Client: The target is the beta domain protein region of a DNA polymerase from the Terrabacteria group: MIEELLVEARQQLLDSELERILPLLEEEYAADAVYLFGSAATGDVHQWSDLDLVIIKETDQRFLDRIKDVIELVQPQVGMDIIVYTPQEFGRLSEERPFVREEILAKSKVLCAK

The starting nanobody is: QVKLEESGGGLVQAGRSLRLSCAASEHLSSISILGWFRQAPGKERESVAVIVTTLDTTSYADSVKGRFTISRDNAKKTLYLQMNSLKPEDTAVYYCAAFWDRGSSYSSWGQGTQVTVSS

Structure prediction before any mutation:
């Protein structure tokens, strides 16, 4: 109970950040899909919750260069964890790793998909 | 690291008003969340009012809604709590606090100011 209003304030900050960055990811980065997972997706937000994003994007870039490009584009204003998979990488991981299906596909919130 | 100093506490009769101030050593616009908190003797600290600075939105505990108003003056680097229609149950040490998000969350707290409301 001690920080009830801080949780509400954190939720507002996270929602505002999603509203700000989603157009950047859809239109400028041209992501194929964006998934939100973790506490922000399940609604178990606490005062220090971050945004956890999985972005699907066709690209030939190396894994870490993808993340760098997204950070430079969106310039996060809240704590943010970013992973970028190609459609082929995500499809393979989804077939090979039941945890990826259960945590990302089943529990995530789809923010956009083309 | 921001320093926060509360002032304006004291002894006041029920039904009267009091305004608390919190002076900050840095600009308020760089802080993500500003708030007032209180702790009564033998009780856990509770949130009273907060501002989300980028949205300029405010939220209040149910027990103070309609009686307390949080506000700020960016030029004076000061956060305020206007407390109207004070009740004995508002008796507590009041703290201001600031919260940042710079990849790792960070907070700073004042030392507190005593508010005592007599019947």
């Amino acid at each position: 109970m001690i920080e009830e209003l801080l949780v509400e304030a954190r939720q507002q900050l996270l929602d505002s950040e999603l509203e700000r960055i989603l157009p950047l990811l859809e239109e400028e980065y041209a992501a194929d899909a964006v998934y939100l997972f973790g506490s922000a997706a399940t609604g178990d937000v606490h005062q220090w919750s971050d945004l956890d994003l999985v972005i699907i994007k066709e690209t030939d870039q190396r894994f870490l260069d993808r993340i760098k490009d997204v950070i430079e584009l969106v310039q996060p204003q809240v704590g943010m964890d970013i992973i970028v998979y190609t459609p082929q990488e995500f499809g393979r991981l989804s077939e090979e790793r039941p945890f990826v299906r259960e945590e990302i596909l089943a529990k995530s919130k789809v923010l956009c998909a083309k | 690291q921001v320093k926060l100093e509360e002032s304006g506490g004291g002894l006041v009769q029920a039904g009267r008003s009091l305004r608390l101030s919190c002076a900050a050593s840095e600009h308020l616009s760089s802080i993500s969340i500003l708030g007032w908190f209180r702790q009564a003797p033998g009780k856990e600290r509770e949130s009273v009012a907060v501002i989300v600075t980028t949205l300029d939105t405010t939220s209040y505990a149910d027990s103070v809604k309609g009686r307390f108003t949080i506000s700020r003056d960016n030029a004076k680097k000061t956060l305020y709590l206007q407390m109207n229609s004070l009740k004995p149950e508002d008796t507590a040490v009041y703290y201001c606090a600031a919260f940042w998000d710079r990849g790792s969350s960070y907070s700073s707290w004042g030392q507190g100011t005593q508010v005592t409301v007599s019947s």

Consultant: All structures and binding changes here are computational predictions, not measurements.

Client: The first trial is Phe99→Asn in the binder's CDR3, numbering straight along the chain. The phenylalanine rests against the target's Leu6 and Trp48. What happens?

Consultant: The variant is predicted to bind worse, and the starting design remains the incumbent. No reliable pose emerges. A small polar amide probably cannot replace an aromatic ring between those hydrophobic side chains.

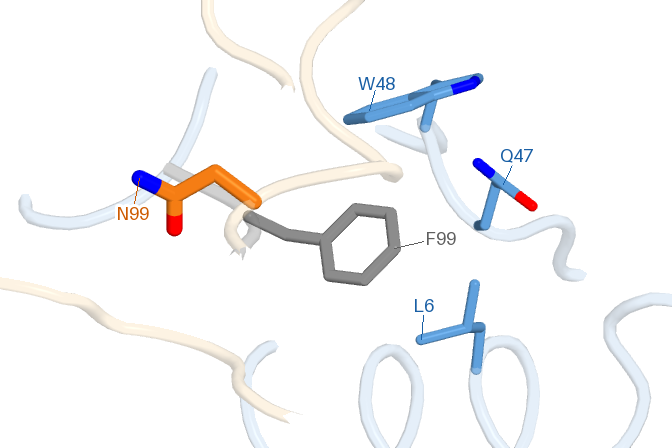
Phe99→Asn overlaid on the earlier pose near target Leu6, Gln47 and Trp48, with the old side chain gray, the new one orange and target residues blue. Here and below, any dashes link polar atoms that lie close in one sampled model; only those that persist from model to model count as bonds in the text.

Client: What about Trp100→Asn next door? That tryptophan only grazes the target's Trp48.

Consultant: It ranks about the same and is not kept. Asparagine grazes Trp48 too, so the large ring seems to contribute little.

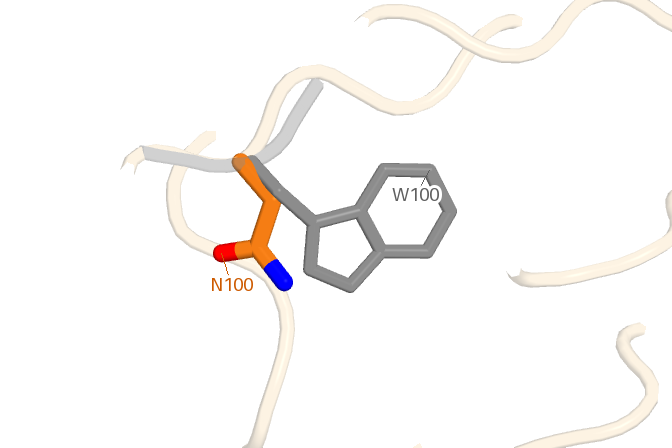
Trp100→Asn, with no target residue near enough to draw.

Client: Next come Ile33→Phe in CDR1, Leu55→His in CDR2 and Asp101→Trp in CDR3. On the target, Ile33 touches Ala9 and Leu13, and Leu55 touches Gln12 and Ser16. Asp101 forms a salt bridge with Arg10, lies against Val78 near Asp50, and hydrogen-bonds to Gly79's backbone.

Consultant: The predicted effect is negative, so the incumbent stays. The pose is uncertain. Crowding or the loss of the salt bridge could be responsible, but the changes cannot be separated.

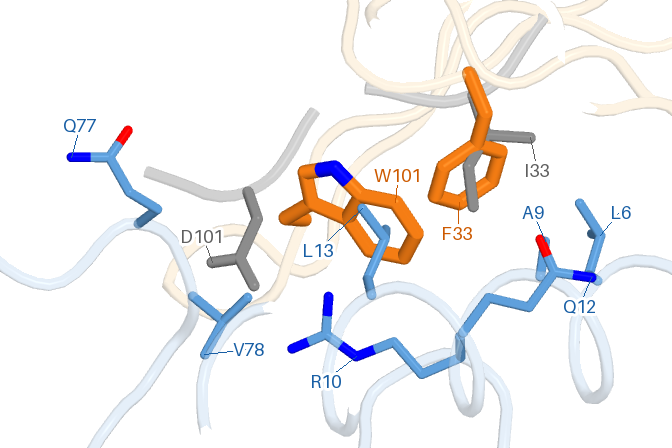
Asp101→Trp and Ile33→Phe overlaid on the earlier pose, near target Ala9, Arg10, Leu13 and Val78.

Client: And Ile33→Gly alone, removing the side chain that meets the target's Ala9 and Leu13?

Consultant: That is a predicted loss, again without a dependable pose, and Ile33 stays. Glycine probably leaves a gap against the target helix and may loosen CDR1.

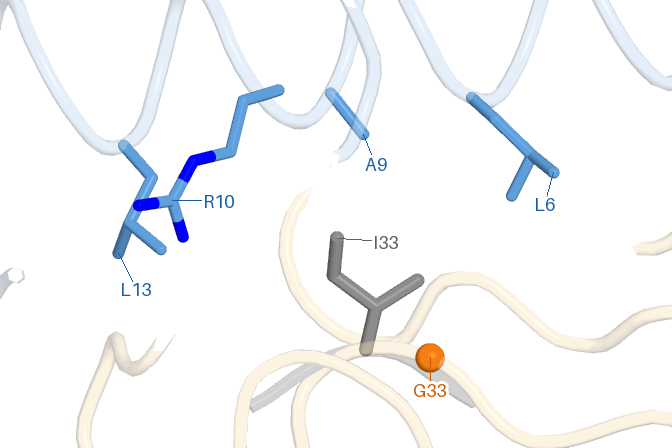
Ile33→Gly beside target Leu6, Ala9, Arg10 and Leu13.

Client: How about Ser32→Asn in CDR1, with Trp100→Asn and Ser105→Lys in CDR3? Ser32 brushes the target's Leu13, and the other two brush its Trp48.

Consultant: This design ranks far better and becomes the incumbent. Lys105 lies against Trp48 and forms a salt bridge with the target's Asp50, despite the positive Arg10 nearby. Asn32 settles onto Leu13. The binder's Asp101 now also packs against Arg10, and its Arg102 hydrogen-bonds to the target's Gln77, though Val52 loses Leu13. Since Asn100 alone made little difference, Lys105 and Asn32 are the likelier contributors.

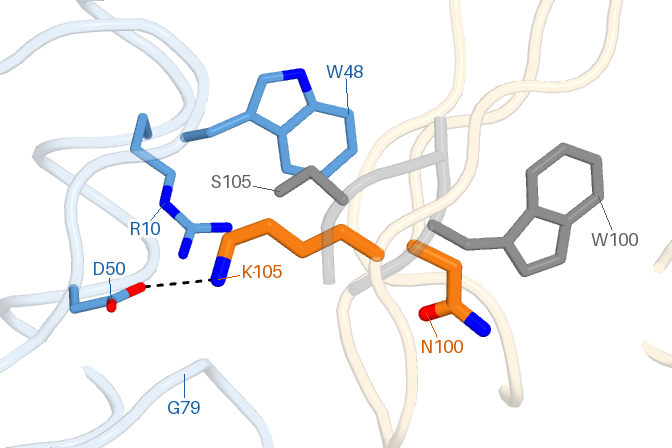
Ser105→Lys and Trp100→Asn, with target Arg10, Trp48, Asp50 and Gly79.

Client: Then there are Asn32→Tyr, Val50→Arg in CDR2, and Arg102→Asn. Those residues contact the target's Leu13, Leu5 and Gln77, respectively.

Consultant: The combination is predicted to bind much worse and is dropped. It has no trustworthy pose. A long, charged arginine seems ill suited to the hydrophobic spot by Leu5, but either of the other changes may matter too.

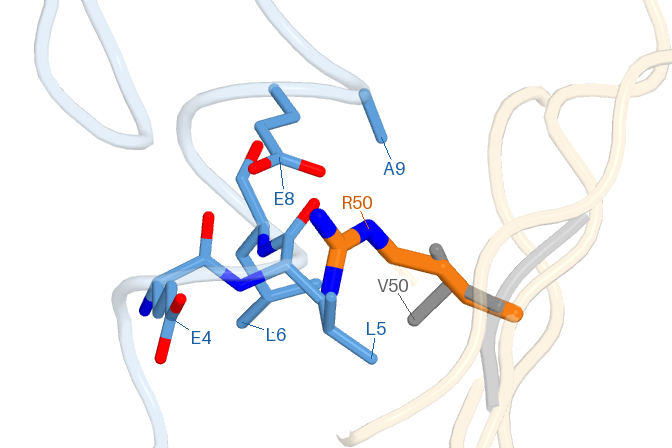
Val50→Arg overlaid on the earlier pose, near target Glu4, Leu5, Leu6, Glu8 and Ala9.

Client: What does Ser107→Arg do? This CDR3 serine makes only faint contact with the target's Trp48.

Consultant: It brings a large predicted loss, so serine stays. Arginine does pack against Trp48, but the binder's Asp101 stops packing against the target's Arg10, and Lys105 shifts away from that residue. The extra bulk may disturb how the loop sits.

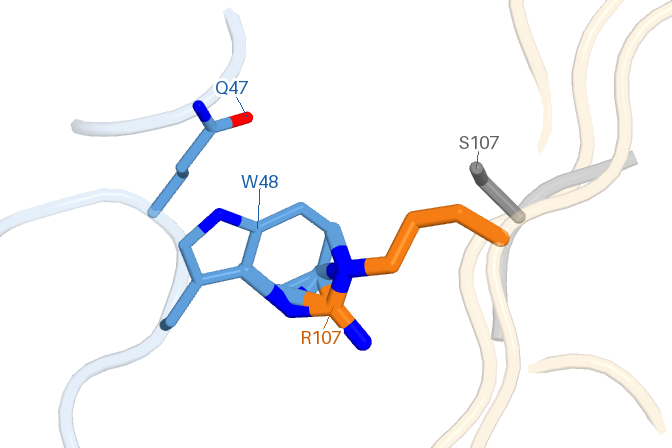
Ser107→Arg beside target Gln47 and Trp48.

Client: Asp101→Glu keeps the charge on the residue that meets the target's Arg10, Val78 and Gly79. How does it fare?

Consultant: It ranks worse, and aspartate is retained. Glutamate preserves the salt bridge, the Val78 contact and the backbone hydrogen bond, but no longer packs against Arg10. The binder's Asn32 also loses the target's Leu13, while Ile33 and Val52 pick it up. The longer side chain probably shifts the fit, so charge alone seems insufficient.

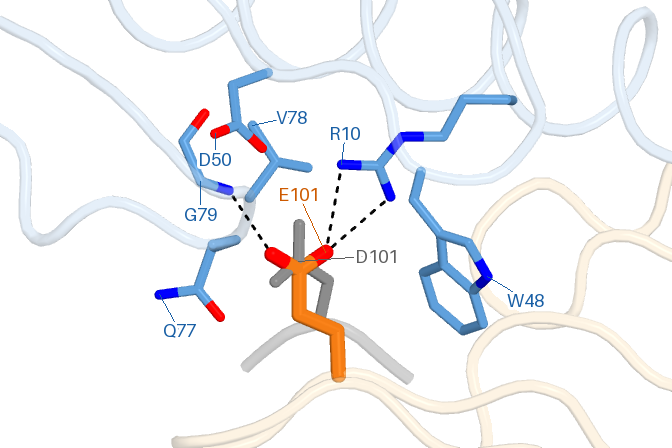
Asp101→Glu among target Arg10, Trp48, Asp50, Gln77, Val78 and Gly79.

Client: In CDR2, Ser59 lightly touches the target's Leu5, Glu8 and Gln12. What of Ser59→Leu?

Consultant: The predicted effect is positive, making this the incumbent. Leucine lies against the target's Glu8 and Ala9, and the binder's Val52 regains Leu13. It plausibly covers helix surface that serine is too short to reach, including the nonpolar stem of Glu8.

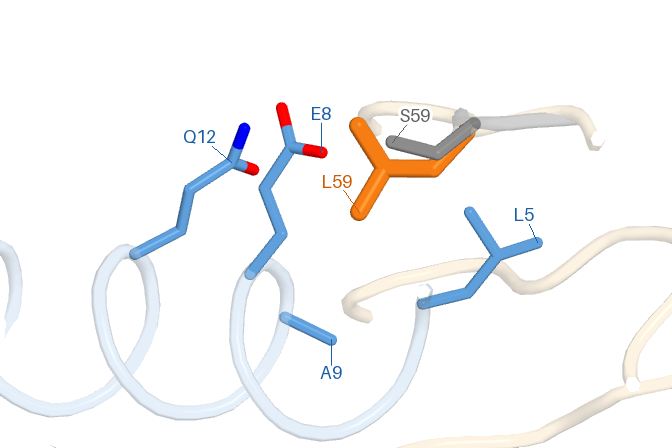
Ser59→Leu facing target Leu5, Glu8, Ala9 and Gln12.

Client: Next are Thr54→Asp and Leu59→Phe in CDR2, with Arg102→Phe. On the target, Thr54 skims Leu13 and Ser16, Leu59 covers Glu8 and Ala9, and Arg102 hydrogen-bonds to Gln77.

Consultant: Together they are predicted to bind worse, and none is kept. Phe59 spreads onto Leu5 and Gln12 as well, but Asp54 makes no lasting contact, and Phe102 touches Gln77 without the hydrogen bond. The binder's Thr57 also loses its hydrogen bond to Gln12, and Val52 loses Leu13. Those losses may outweigh the wider packing.

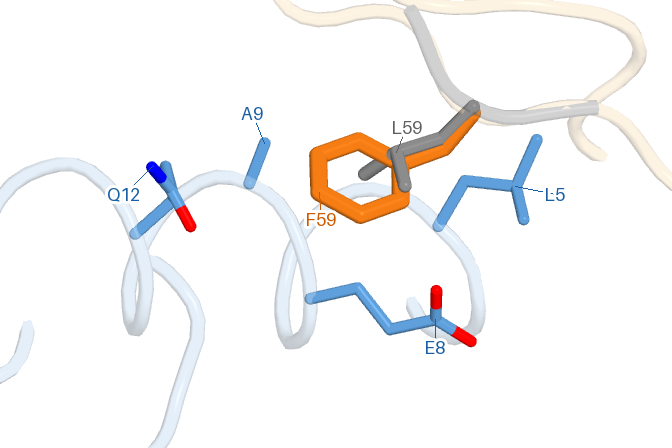
Leu59→Phe facing target Leu5, Glu8, Ala9 and Gln12.

Client: And Ser107→Leu, at the serine that skims the target's Trp48?

Consultant: It ranks far worse, leaving the incumbent in place. Like arginine, leucine packs against Trp48 while the binder's Asp101 loses its packing on Arg10 and Lys105 moves away. A charged and a neutral side chain behave alike, which suggests that size is the problem.

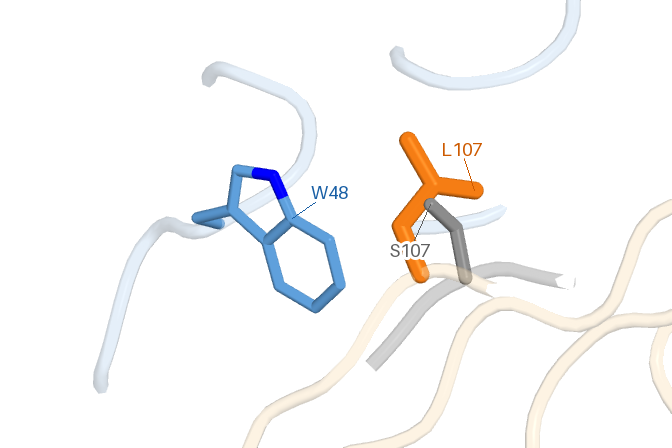
Ser107→Leu beside target Trp48.

Client: What about Thr53→Val, Thr54→Ser and Thr57→Ser, all in CDR2? Thr53 has no consistent target contact, Thr54 brushes the target's Leu13 and Ser16, and Thr57 hydrogen-bonds to its Gln12.

Consultant: They give a predicted gain and are all carried forward. Ser57 keeps the hydrogen bond, Ser54 brushes only Leu13, and Val53 stays clear of the target. The binder's Val52 adds contact with Gln12. The loop may sit more comfortably, but the contacts single out no one change.

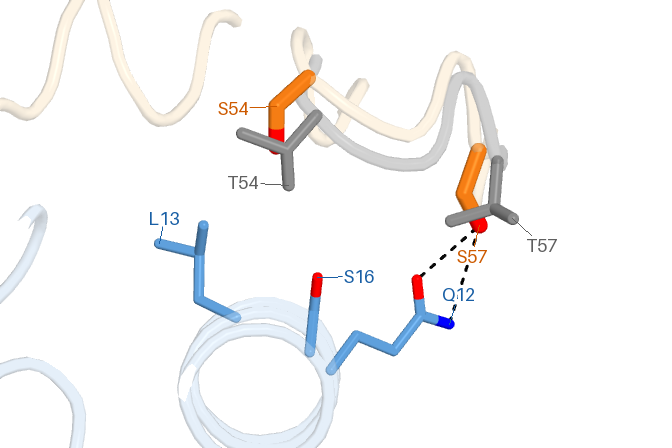
Thr57→Ser and Thr54→Ser near target Gln12, Leu13 and Ser16.

Client: Now take Leu59→Ser, Phe99→Met and Lys105→Thr. On the target, Leu59 meets Glu8 and Ala9, Phe99 meets Leu6 and Trp48, and Lys105 meets Trp48 and Asp50.

Consultant: The predicted effect is strongly negative, so all are discarded. The binder adopts a different pose, with Ser59 against the target's Ile2 and Leu5 and hydrogen-bonded to the backbone of Met1 and Ile2. Met99 hardly reaches Leu6, and Thr105 has no stable contact. Losing several anchors at once probably lets the binder slide.

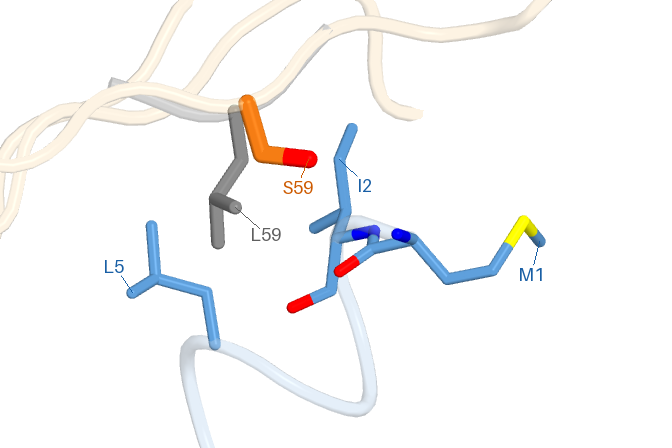
Leu59→Ser near target Met1, Ile2 and Leu5, with the old binder overlaid on the new pose.

Client: What happens with just Lys105→Gly, at the residue pairing with the target's Asp50 and leaning on Trp48?

Consultant: The design is predicted to bind far worse, so lysine stays. Glycine has no salt bridge and only a trace of contact with Trp48. Lysine seems to do two jobs, laying its carbon chain on the ring while its charged tip reaches the aspartate.

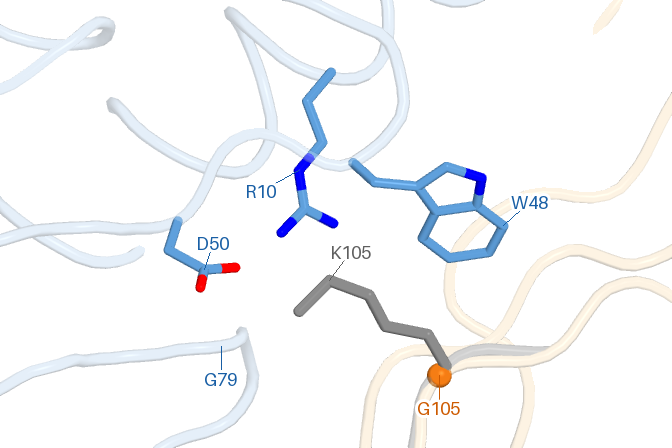
Lys105→Gly with target Arg10, Trp48, Asp50 and Gly79.

Client: How about Asn32→Asp, Val50→Ala and Ser57→Ala? The originals touch the target's Leu13, touch its Leu5 and hydrogen-bond to its Gln12, respectively.

Consultant: The predicted loss is large, and the incumbent holds. Asp32 still meets Leu13, but Ala50 scarcely reaches Leu5 and Ala57 cannot make the hydrogen bond. The binder's framework Arg45 also loses the target's Ile2. Thinner packing, the missing bond and a charge beside leucine could each contribute.

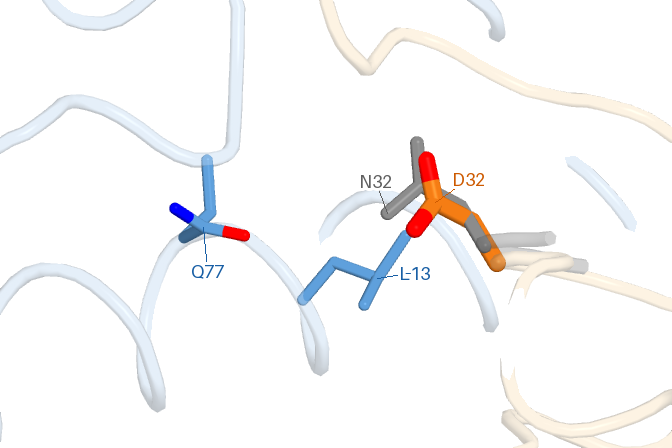
Asn32→Asp near target Leu13 and Gln77.

Client: Then come Ile33→Pro, Val52→Ile and Leu55→Ile. On the target helix, Ile33 sits at Ala9, Val52 touches Ala9, Gln12 and Leu13, and Leu55 touches Gln12 and Ser16.

Consultant: This set ranks worse and is not adopted. Pro33 only skims Leu6 and Ala9, while Ile55 keeps leucine's contacts. The binder's Ile52 and Asn32 both lose Leu13, and Asp101 loses its packing on Arg10. Proline may reshape CDR1, though its effect is not isolated.

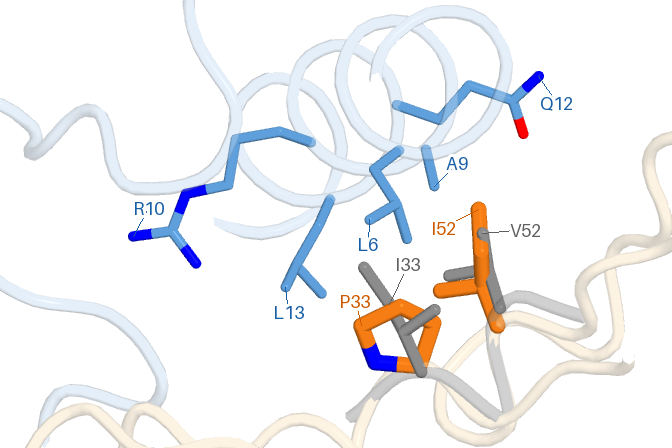
Val52→Ile and Ile33→Pro along target Leu6, Ala9, Arg10, Gln12 and Leu13.

Client: And Leu55→Ile by itself, where leucine lies against the target's Gln12 and Ser16?

Consultant: It is predicted to bind better and becomes the incumbent. Ile55 keeps Ser16, although it and Val52 both give up Gln12. The binder's Asn32 gains a hydrogen bond to the backbone of the target's Gln77. A small shift in seating may help, but the local contacts do not explain the gain. The previous trial's loss therefore more likely involves Pro33 or Ile52.

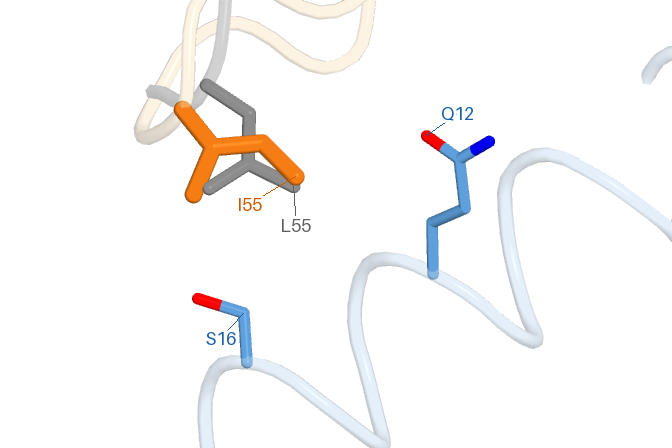
Leu55→Ile beside target Gln12 and Ser16.

Client: Which design is best overall?

Consultant: That last one, which ranks far better than the start and has a confidently predicted interface. It carries Ser32→Asn, Thr53→Val, Thr54→Ser, Leu55→Ile, Thr57→Ser, Ser59→Leu, Trp100→Asn and Ser105→Lys.

Its sequence is: QVKLEESGGGLVQAGRSLRLSCAASEHLSSINILGWFRQAPGKERESVAVIVVSIDSTLYADSVKGRFTISRDNAKKTLYLQMNSLKPEDTAVYYCAAFNDRGSKYSSWGQGTQVTVSS

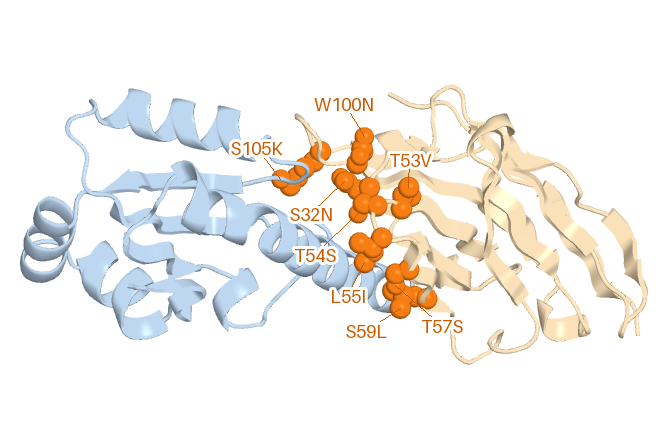
The final complex, with the target pale blue, the binder pale orange and side chains that differ from the start as orange spheres.

Client: So what does this target want from a binder?

Consultant: The predictions favor hydrophobic cover along the target's helix from Ile2 to Ser16. The binder supplies it with aliphatic Ile33, Val50, Val52, Ile55 and Leu59, supported by framework Phe37, Arg45, Ser47 and Trp109 around Ile2. Aromatic Phe99 links the target's Leu6 and Trp48.

Beside the helix, they favor well-placed charges: a short acidic Asp101 for the target's Arg10, and a long basic Lys105 for its Trp48 and Asp50. The binder's Asn32 and Arg102 hydrogen-bond to Gln77, and Ser57 to Gln12, though these bonds are not tested in isolation.

They disfavor stripping the side chain at binder position 33 or 105, putting a small polar residue at 99, lengthening Asp101 and adding bulk at 107, where extra contact with Trp48 comes with a large predicted loss.